Side-chain substitutions in a minibinder against a bacterial TNase-like protein

The target was a bacterial TNase-like domain-containing protein.

Target sequence: MRIFFMSHRVIACILALAAGPLAALHTPQADAREISSYARVNDDGTLKIDGYTIRLSGIHIPDTERTCQTYRVPPVCGPRAALALKFKIDGFVRCEILSRNADRSLNGWCRVGAGHFDEGEDLAAYLLRQGWAVALPDASVEYQTLEKIARSRGVGVWGYPVDRIVRP

Starting minibinder sequence: NFLKDFIDEVIEQLEEKKNEPKYRKIIDLLLEAIEEKKDVSEDALFKIHKEAKSEGFSDDELEELENVMIDIYMLYKEEQ

Modelled complex:
Amino acid sequence: MRIFFMSHRVIACILALAAGPLAALHTPQADAREISSYARVNDDGTLKIDGYTIRLSGIHIPDTERTCQTYRVPPVCGPRAALALKFKIDGFVRCEILSRNADRSLNGWCRVGAGHFDEGEDLAAYLLRQGWAVALPDASVEYQTLEKIARSRGVGVWGYPVDRIVRP
Amino acid sequence: NFLKDFIDEVIEQLEEKKNEPKYRKIIDLLLEAIEEKKDVSEDALFKIHKEAKSEGFSDDELEELENVMIDIYMLYKEEQ
């Protein structure tokens, strides 16, 4: 009387054979586009590269029309993220394009200093670490962690008395 | 008036860490740019940033300096 144990082992073998196609699921997306050139930094912290306007994905750069009358705290007065990016960008910026917005701007993961053996430095992560951006609610754990560290260190917008930072 | 109060606060923040000659040099360059040369352009600040690199500022120290320099630039532009 050995019949009832054979069915579980047969099912397990069938599931193992289905695992073979999973390796193809790790291939890069065919529609992924990469742009690499010299960048201009717009005042809102977007990049102008090769005629495209590229927004750094996963972050929101605080923007305000608030008056800059307080001598200590214009954290959202003028292009602070843009200045930080200008300090960081030296040479080519490489962006992987993730999506397109309705206004034809692009969302990208952008890096400086990227090469064959170096992915370079992530510009969105840099802005979060410096406190010139906030992580979006659906951003990676890495981005949300970088924002929390910047808050605890009191850097960038976190080092000044502001009423609130608006998140989309 | 606002610029003077900001300069005093920036000096106080930087000086809390600053018995080191490299920090004193960079503070002096910033004060010279603000008060003597009256030239707090992006190019002027980028030159001071390069000087800090050559003085051996770590990546963390440079990032702290960049935050200060952004504030100086924005307030100086407002006062103009």

All structures and binding outcomes here were computed, and none was measured.

With N1S+E9S, the binder's predicted engagement with the target was enhanced, and this mutant became the baseline. The starting design had no reliable binding mode, whereas the mutant had one. Neither new serine, at the amino terminus or in helix 1, touched the target consistently, so direct contacts did not explain the gain.

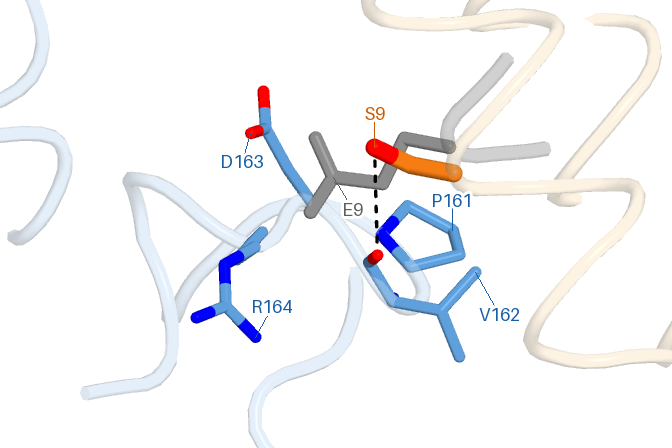
E9S near target Pro161 to Arg164, with the old binder superposed on the new pose; the old side chain is gray, the new one orange and the target residues blue. In every panel, a dashed line is a polar contact in that particular model; the description keeps to bonds found in a majority of the models.

The V10E+I70T mutant was predicted to be a far worse binder than the baseline and could not be placed reliably on the target. Binder Ile70, in helix 4, had rested against target Arg80, Leu83, Ala84, Phe87 and Trp132, a largely nonpolar surface probably ill suited to threonine's hydroxyl. Binder Val10 had made no lasting contact, but a charge there might have disturbed helix 1.

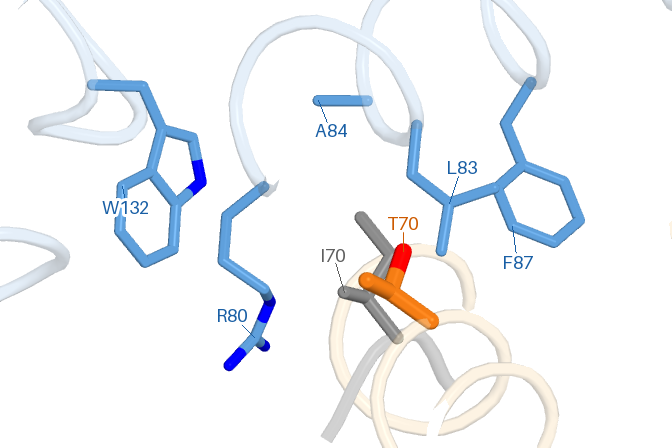
I70T beside target Arg80, Leu83, Ala84, Phe87 and Trp132.

E42K+N67D was expected to bind much less tightly than the baseline, and its placement was uncertain. In binder helix 3, Glu42 had lain against target Leu83 and formed a salt bridge with Lys86, which lysine would tend to repel. In binder helix 4, Asn67 had hydrogen-bonded to target Gln130, and aspartate lacks its amide donor. Either change could have been responsible.

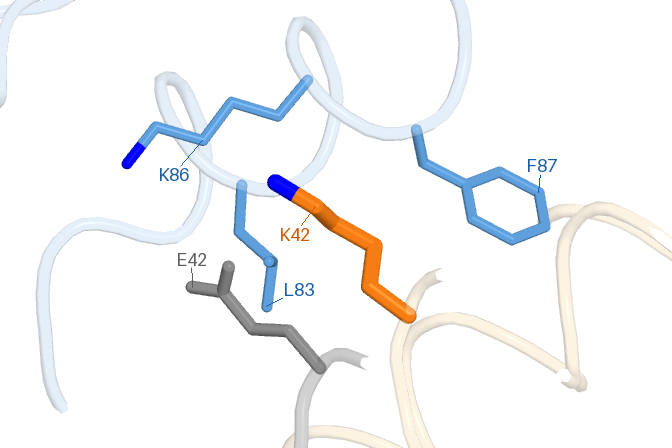
E42K beside target Leu83, Lys86 and Phe87.

When the binder took on E42W+L45Q, modelled engagement was severely impaired and no dependable complex emerged. Tryptophan could not maintain the salt bridge to target Lys86. Glutamine, a turn further along binder helix 3, put a polar group where Leu45 had met target Phe87. The two effects could not be separated.

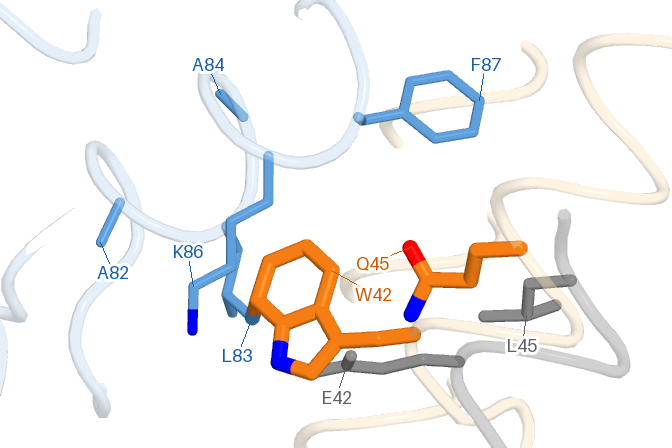
E42W+L45Q beside target Leu83, Lys86 and Phe87.

I70D+L75W gave a far weaker predicted binder, without a defined binding mode. Binder Leu75, in helix 4, had made no regular contact with the target. The likelier cause was aspartate at position 70, since burying a carboxylate against target Leu83, Ala84 and Phe87 would be costly, although the added tryptophan could also have contributed.

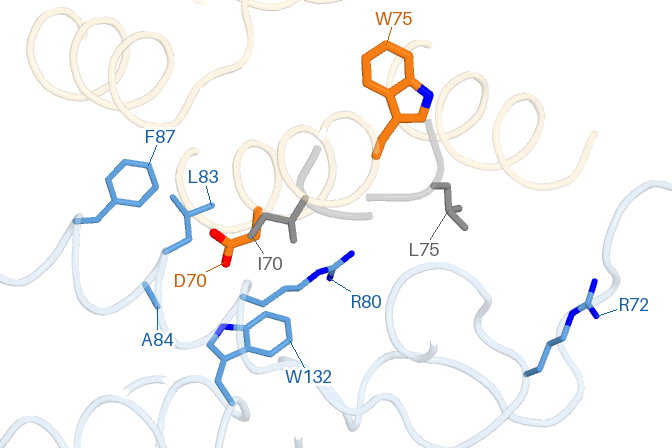
I70D+L75W with target Arg72, Arg80, Leu83, Phe87 and Trp132.

The Q13K+F46W mutant was expected to bind less tightly than the baseline, and its position on the target was unresolved. Binder Phe46, in helix 3, had fitted against target Leu83, Lys86 and Phe87, where the larger indole may have been cramped. Binder Gln13, in helix 1, had no consistent contact, though its replacement could not be ruled out as a cause.

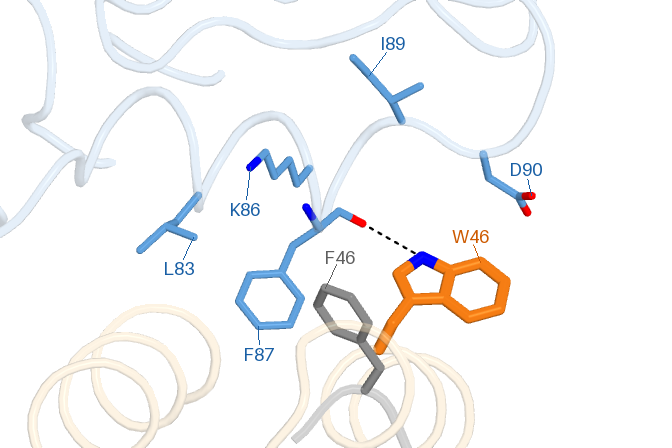
F46W beside target Leu83, Lys86, Phe87 and Asp90.

With F2E+I70V, predicted engagement was greatly enhanced, and both substitutions entered the baseline. Binder Phe2, in helix 1, had no stable partner, but Glu2 reached Arg72 in a target loop, plausibly helped by their opposite charges. Binder Val70 kept all the isoleucine's contacts with a smaller nonpolar side chain, and binder Asn67 gained a backbone hydrogen bond with target Gln130. Neither substitution could be credited alone.

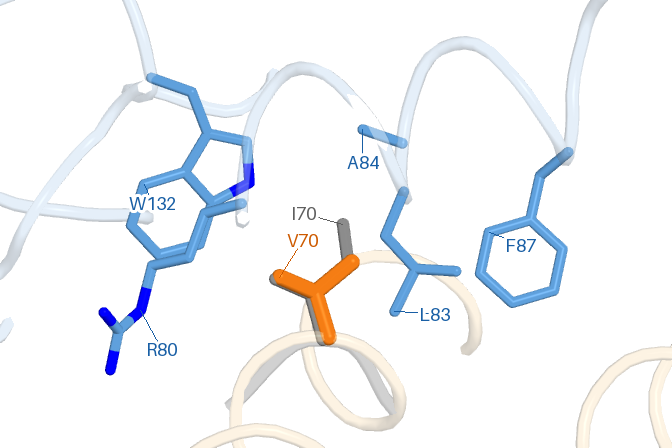
I70V beside target Arg80, Leu83, Ala84, Phe87 and Trp132.

E63W was computed to be a far worse binder than this baseline, with no trustworthy placement. In binder helix 4, Glu63 had formed salt bridges with target Lys88 and Arg129, leaned on Tyr126 and made a backbone hydrogen bond with Gln130, despite lying near the like-charged Glu121. A bulky, uncharged ring was apparently a poor match for this highly charged site.

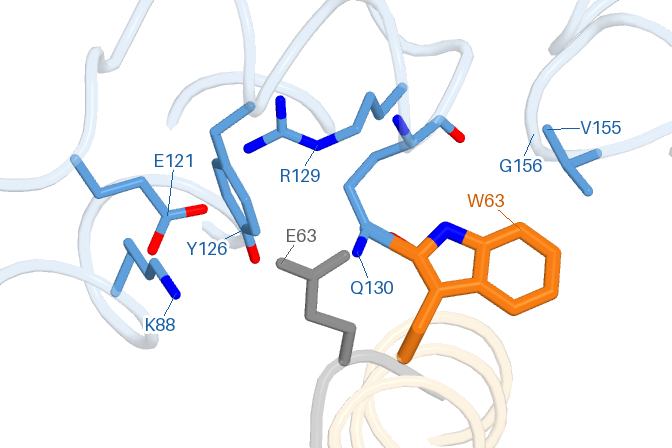
E63W among target Lys88, Glu121, Tyr126, Arg129 and Gln130.

The M74L mutant was expected to bind much less tightly, and it lacked a convincing bound arrangement. Binder Met74, in helix 4, had lain across target Pro79 and Arg80. Because leucine is also nonpolar, the loss suggested that shape mattered: its shorter, branched side chain may have covered this surface poorly.

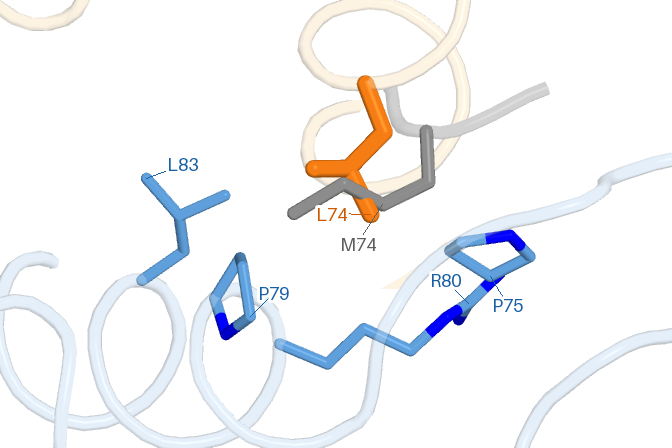
M74L beside target Pro75, Pro79, Arg80 and Leu83.

Introducing E66R+E78D into helix 4 sharply impaired predicted engagement and left the complex ill defined. Binder Glu66 had rested on target Phe87 and hydrogen-bonded to Tyr126. Arginine could not accept such a bond and would bring positive charge near target Lys88. Binder Glu78 had only grazed target Val73, making position 66 the more plausible, though unproven, cause.

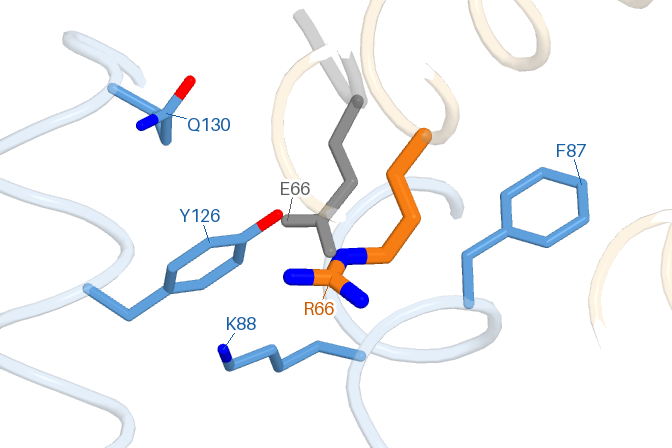
E66R beside target Phe87, Lys88, Tyr126 and Gln130.

M69G+E79W was a far poorer binder in the prediction and had no settled orientation. Binder Met69 had contacted target Phe87, whereas binder Glu79, near the end of the same fourth helix, had no persistent partner. Glycine removed the contacting side chain and may also have loosened the helix. The tryptophan's share in the loss was unknown.

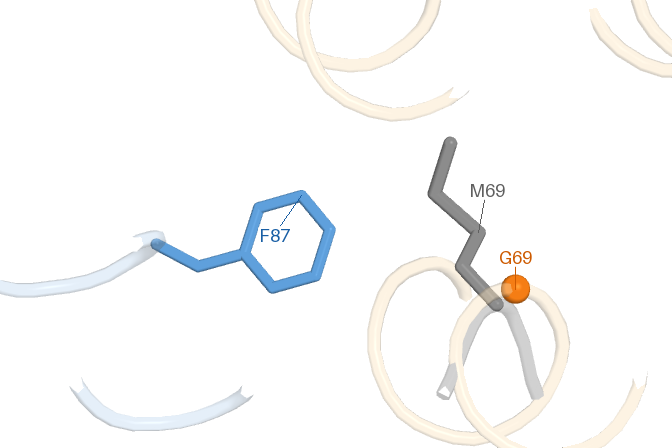
M69G near target Phe87, with the mutant superposed on the earlier design's pose.

M74F was expected to bind much more tightly than the baseline and was carried forward. Binder Phe74 retained the methionine's contacts with target Pro79 and Arg80 and extended to Leu83. Elsewhere, binder Leu45 regained contact with target Phe87, while binder Asp71 lost a salt bridge to target Arg80. Taken with the leucine result, this suggested that the site rewarded reach and a broad, flat face beyond simple hydrophobicity.

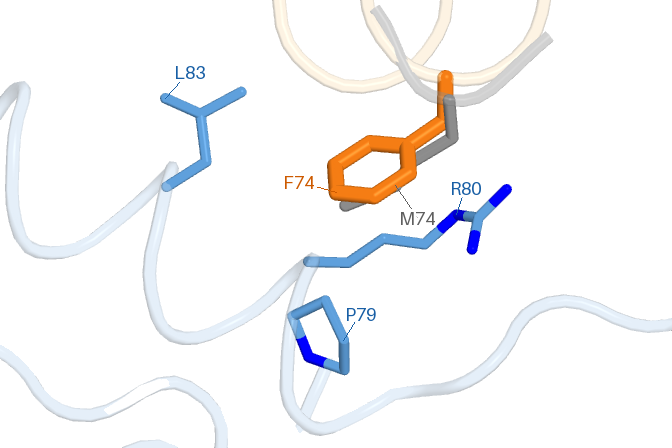
M74F beside target Pro79, Arg80 and Leu83.

With E2K+M69D, modelled engagement was badly impaired and the binder could no longer be located with confidence. In the current baseline, binder Glu2 formed a salt bridge with target Arg72, which lysine would oppose. Aspartate at binder position 69 replaced the methionine on target Phe87 with a short, charged group. Both were plausible liabilities.

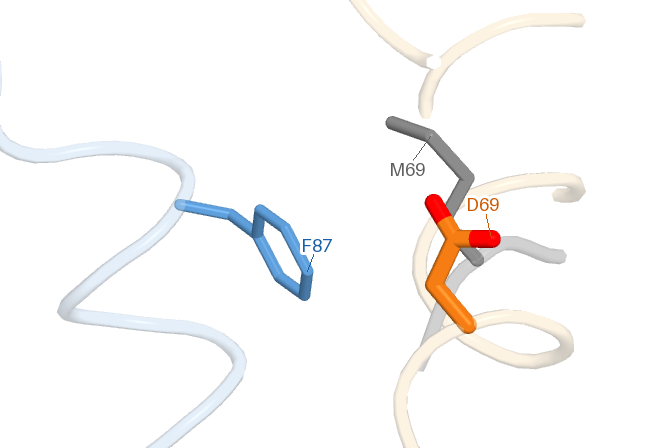
M69D near target Phe87.

The E63K+D71N mutant was a worse predicted binder than the baseline, though it kept a defined binding mode. Binder Lys63 exchanged the salt bridges with target Lys88 and Arg129 for like-charge encounters, but paired with Glu121 and stayed against Tyr126. That partial compensation may have limited the damage. Binder Asn71, in helix 4, preserved the aspartate's hydrogen bond to target Tyr160, while binder Asn67 lost its backbone bond with target Gln130.

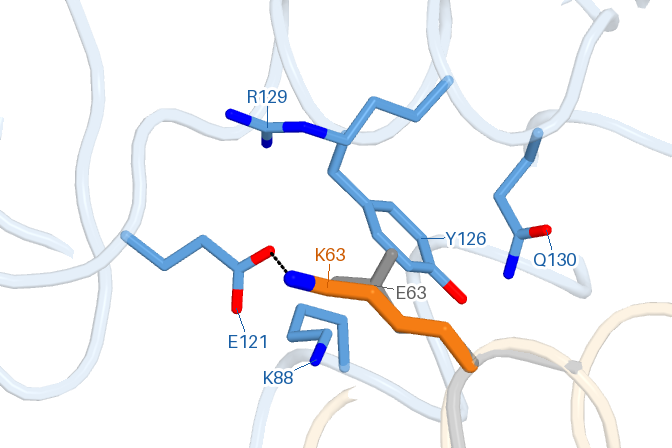
E63K among target Lys88, Glu121, Tyr126, Arg129 and Gln130.

E42W+H49W was expected to bind far less tightly and yielded no credible complex. Binder Glu42 again gave up its pairing with target Lys86, and binder His49, which had touched target Phe87 from helix 3, became a larger ring that may have crowded it. Every mutant altered at position 42 fared badly, but each carried a second substitution.

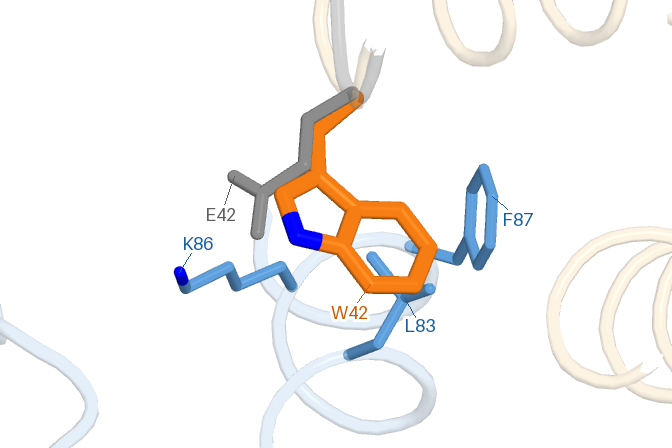
E42W beside target Leu83, Lys86 and Phe87, with the mutant superposed on the earlier design's pose.

With E78Q, predicted engagement was essentially preserved, and the baseline was retained. Binder Glu78 now formed a salt bridge with target Arg80, whereas glutamine made no lasting contact. This ion pair at the end of helix 4 seemed to contribute little, perhaps because water competed for both charges.

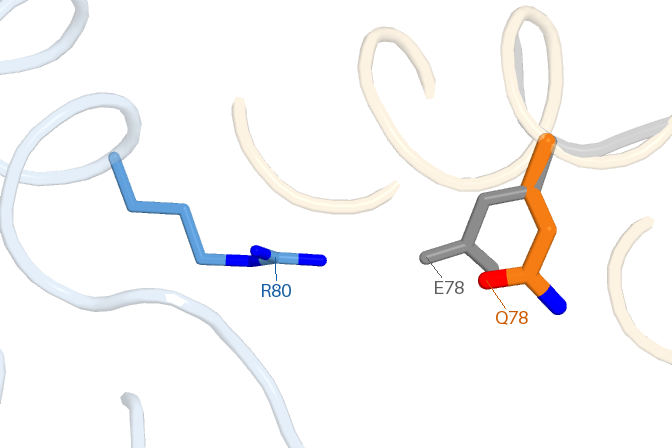
E78Q near target Arg80.

The E63D+V70I mutant was computed to be about as good a binder as the baseline, which it did not replace. Binder Asp63 kept the salt bridges to target Lys88 and Arg129 and leaned on Gln130 instead of Tyr126, suggesting that charge mattered more than length. Binder Ile70 kept the valine's contacts except for target Trp132. Binder Asn67 gained a hydrogen bond to that tryptophan and lost its backbone bond with target Gln130.

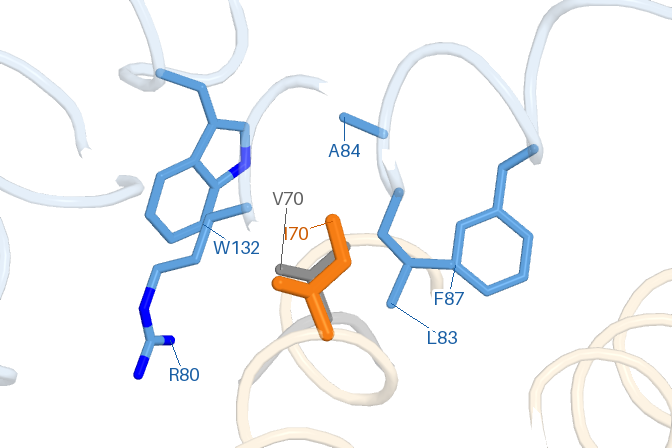
V70I beside target Arg80, Leu83, Ala84, Phe87 and Trp132.

E63I+F74M was expected to bind much less tightly than the baseline, and its binding mode was indeterminate. Isoleucine offered no charge to target Lys88 and Arg129, while methionine removed the ring that had spanned target Pro79, Arg80 and Leu83. Earlier single substitutions at both positions suggested that each change contributed.

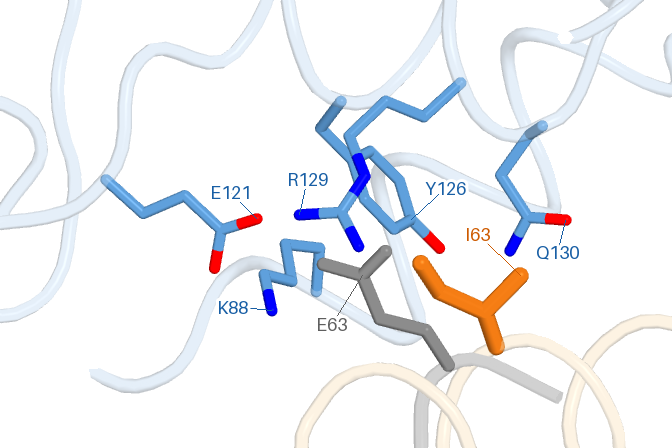
E63I among target Lys88, Glu121, Tyr126, Arg129 and Gln130.

The best design overall carried N1S+F2E+E9S+I70V+M74F. It was predicted to bind far better than the starting design, through a confidently modelled interface.

Final minibinder sequence: SELKDFIDSVIEQLEEKKNEPKYRKIIDLLLEAIEEKKDVSEDALFKIHKEAKSEGFSDDELEELENVMVDIYFLYKEEQ

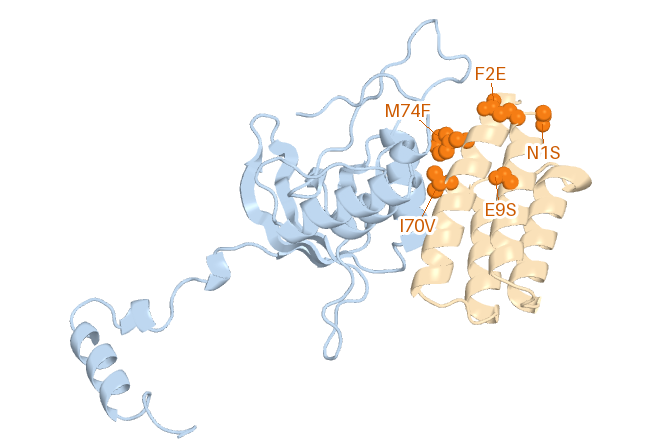
The final complex, with the target pale blue, the binder pale orange and the side chains that differ from the start shown as orange spheres.

The predictions favored a binder whose helices 3 and 4 covered the target helix running from Pro79 to Phe87 with well-fitted, mostly nonpolar side chains. Phenylalanine was preferred at binder position 74, over methionine and especially leucine, and either valine or isoleucine suited position 70. Binder Leu45, Phe46, His49 and Met69 surrounded target Phe87, and binder Tyr73 met target Leu83. Mutants with polar groups at 45, 69 or 70, glycine at 69, or tryptophan at 46 or 49 were disfavored, although all carried a second substitution.

Around this core, the predictions favored acidic residues facing the target's basic ones: glutamate or aspartate at binder position 63 for Lys88 and Arg129 and, on less direct evidence, glutamate at 42 for Lys86 and at 2 for Arg72. Binder Glu66, Asn67 and Asp71 supplied hydrogen bonds to target Tyr126, Gln130 and Tyr160, respectively, while the charge at binder position 78 appeared dispensable. The changes to avoid, by these predictions, were positive charges at 2, 42, 63 or 66 and large hydrophobic side chains in place of the acids at 42 and 63.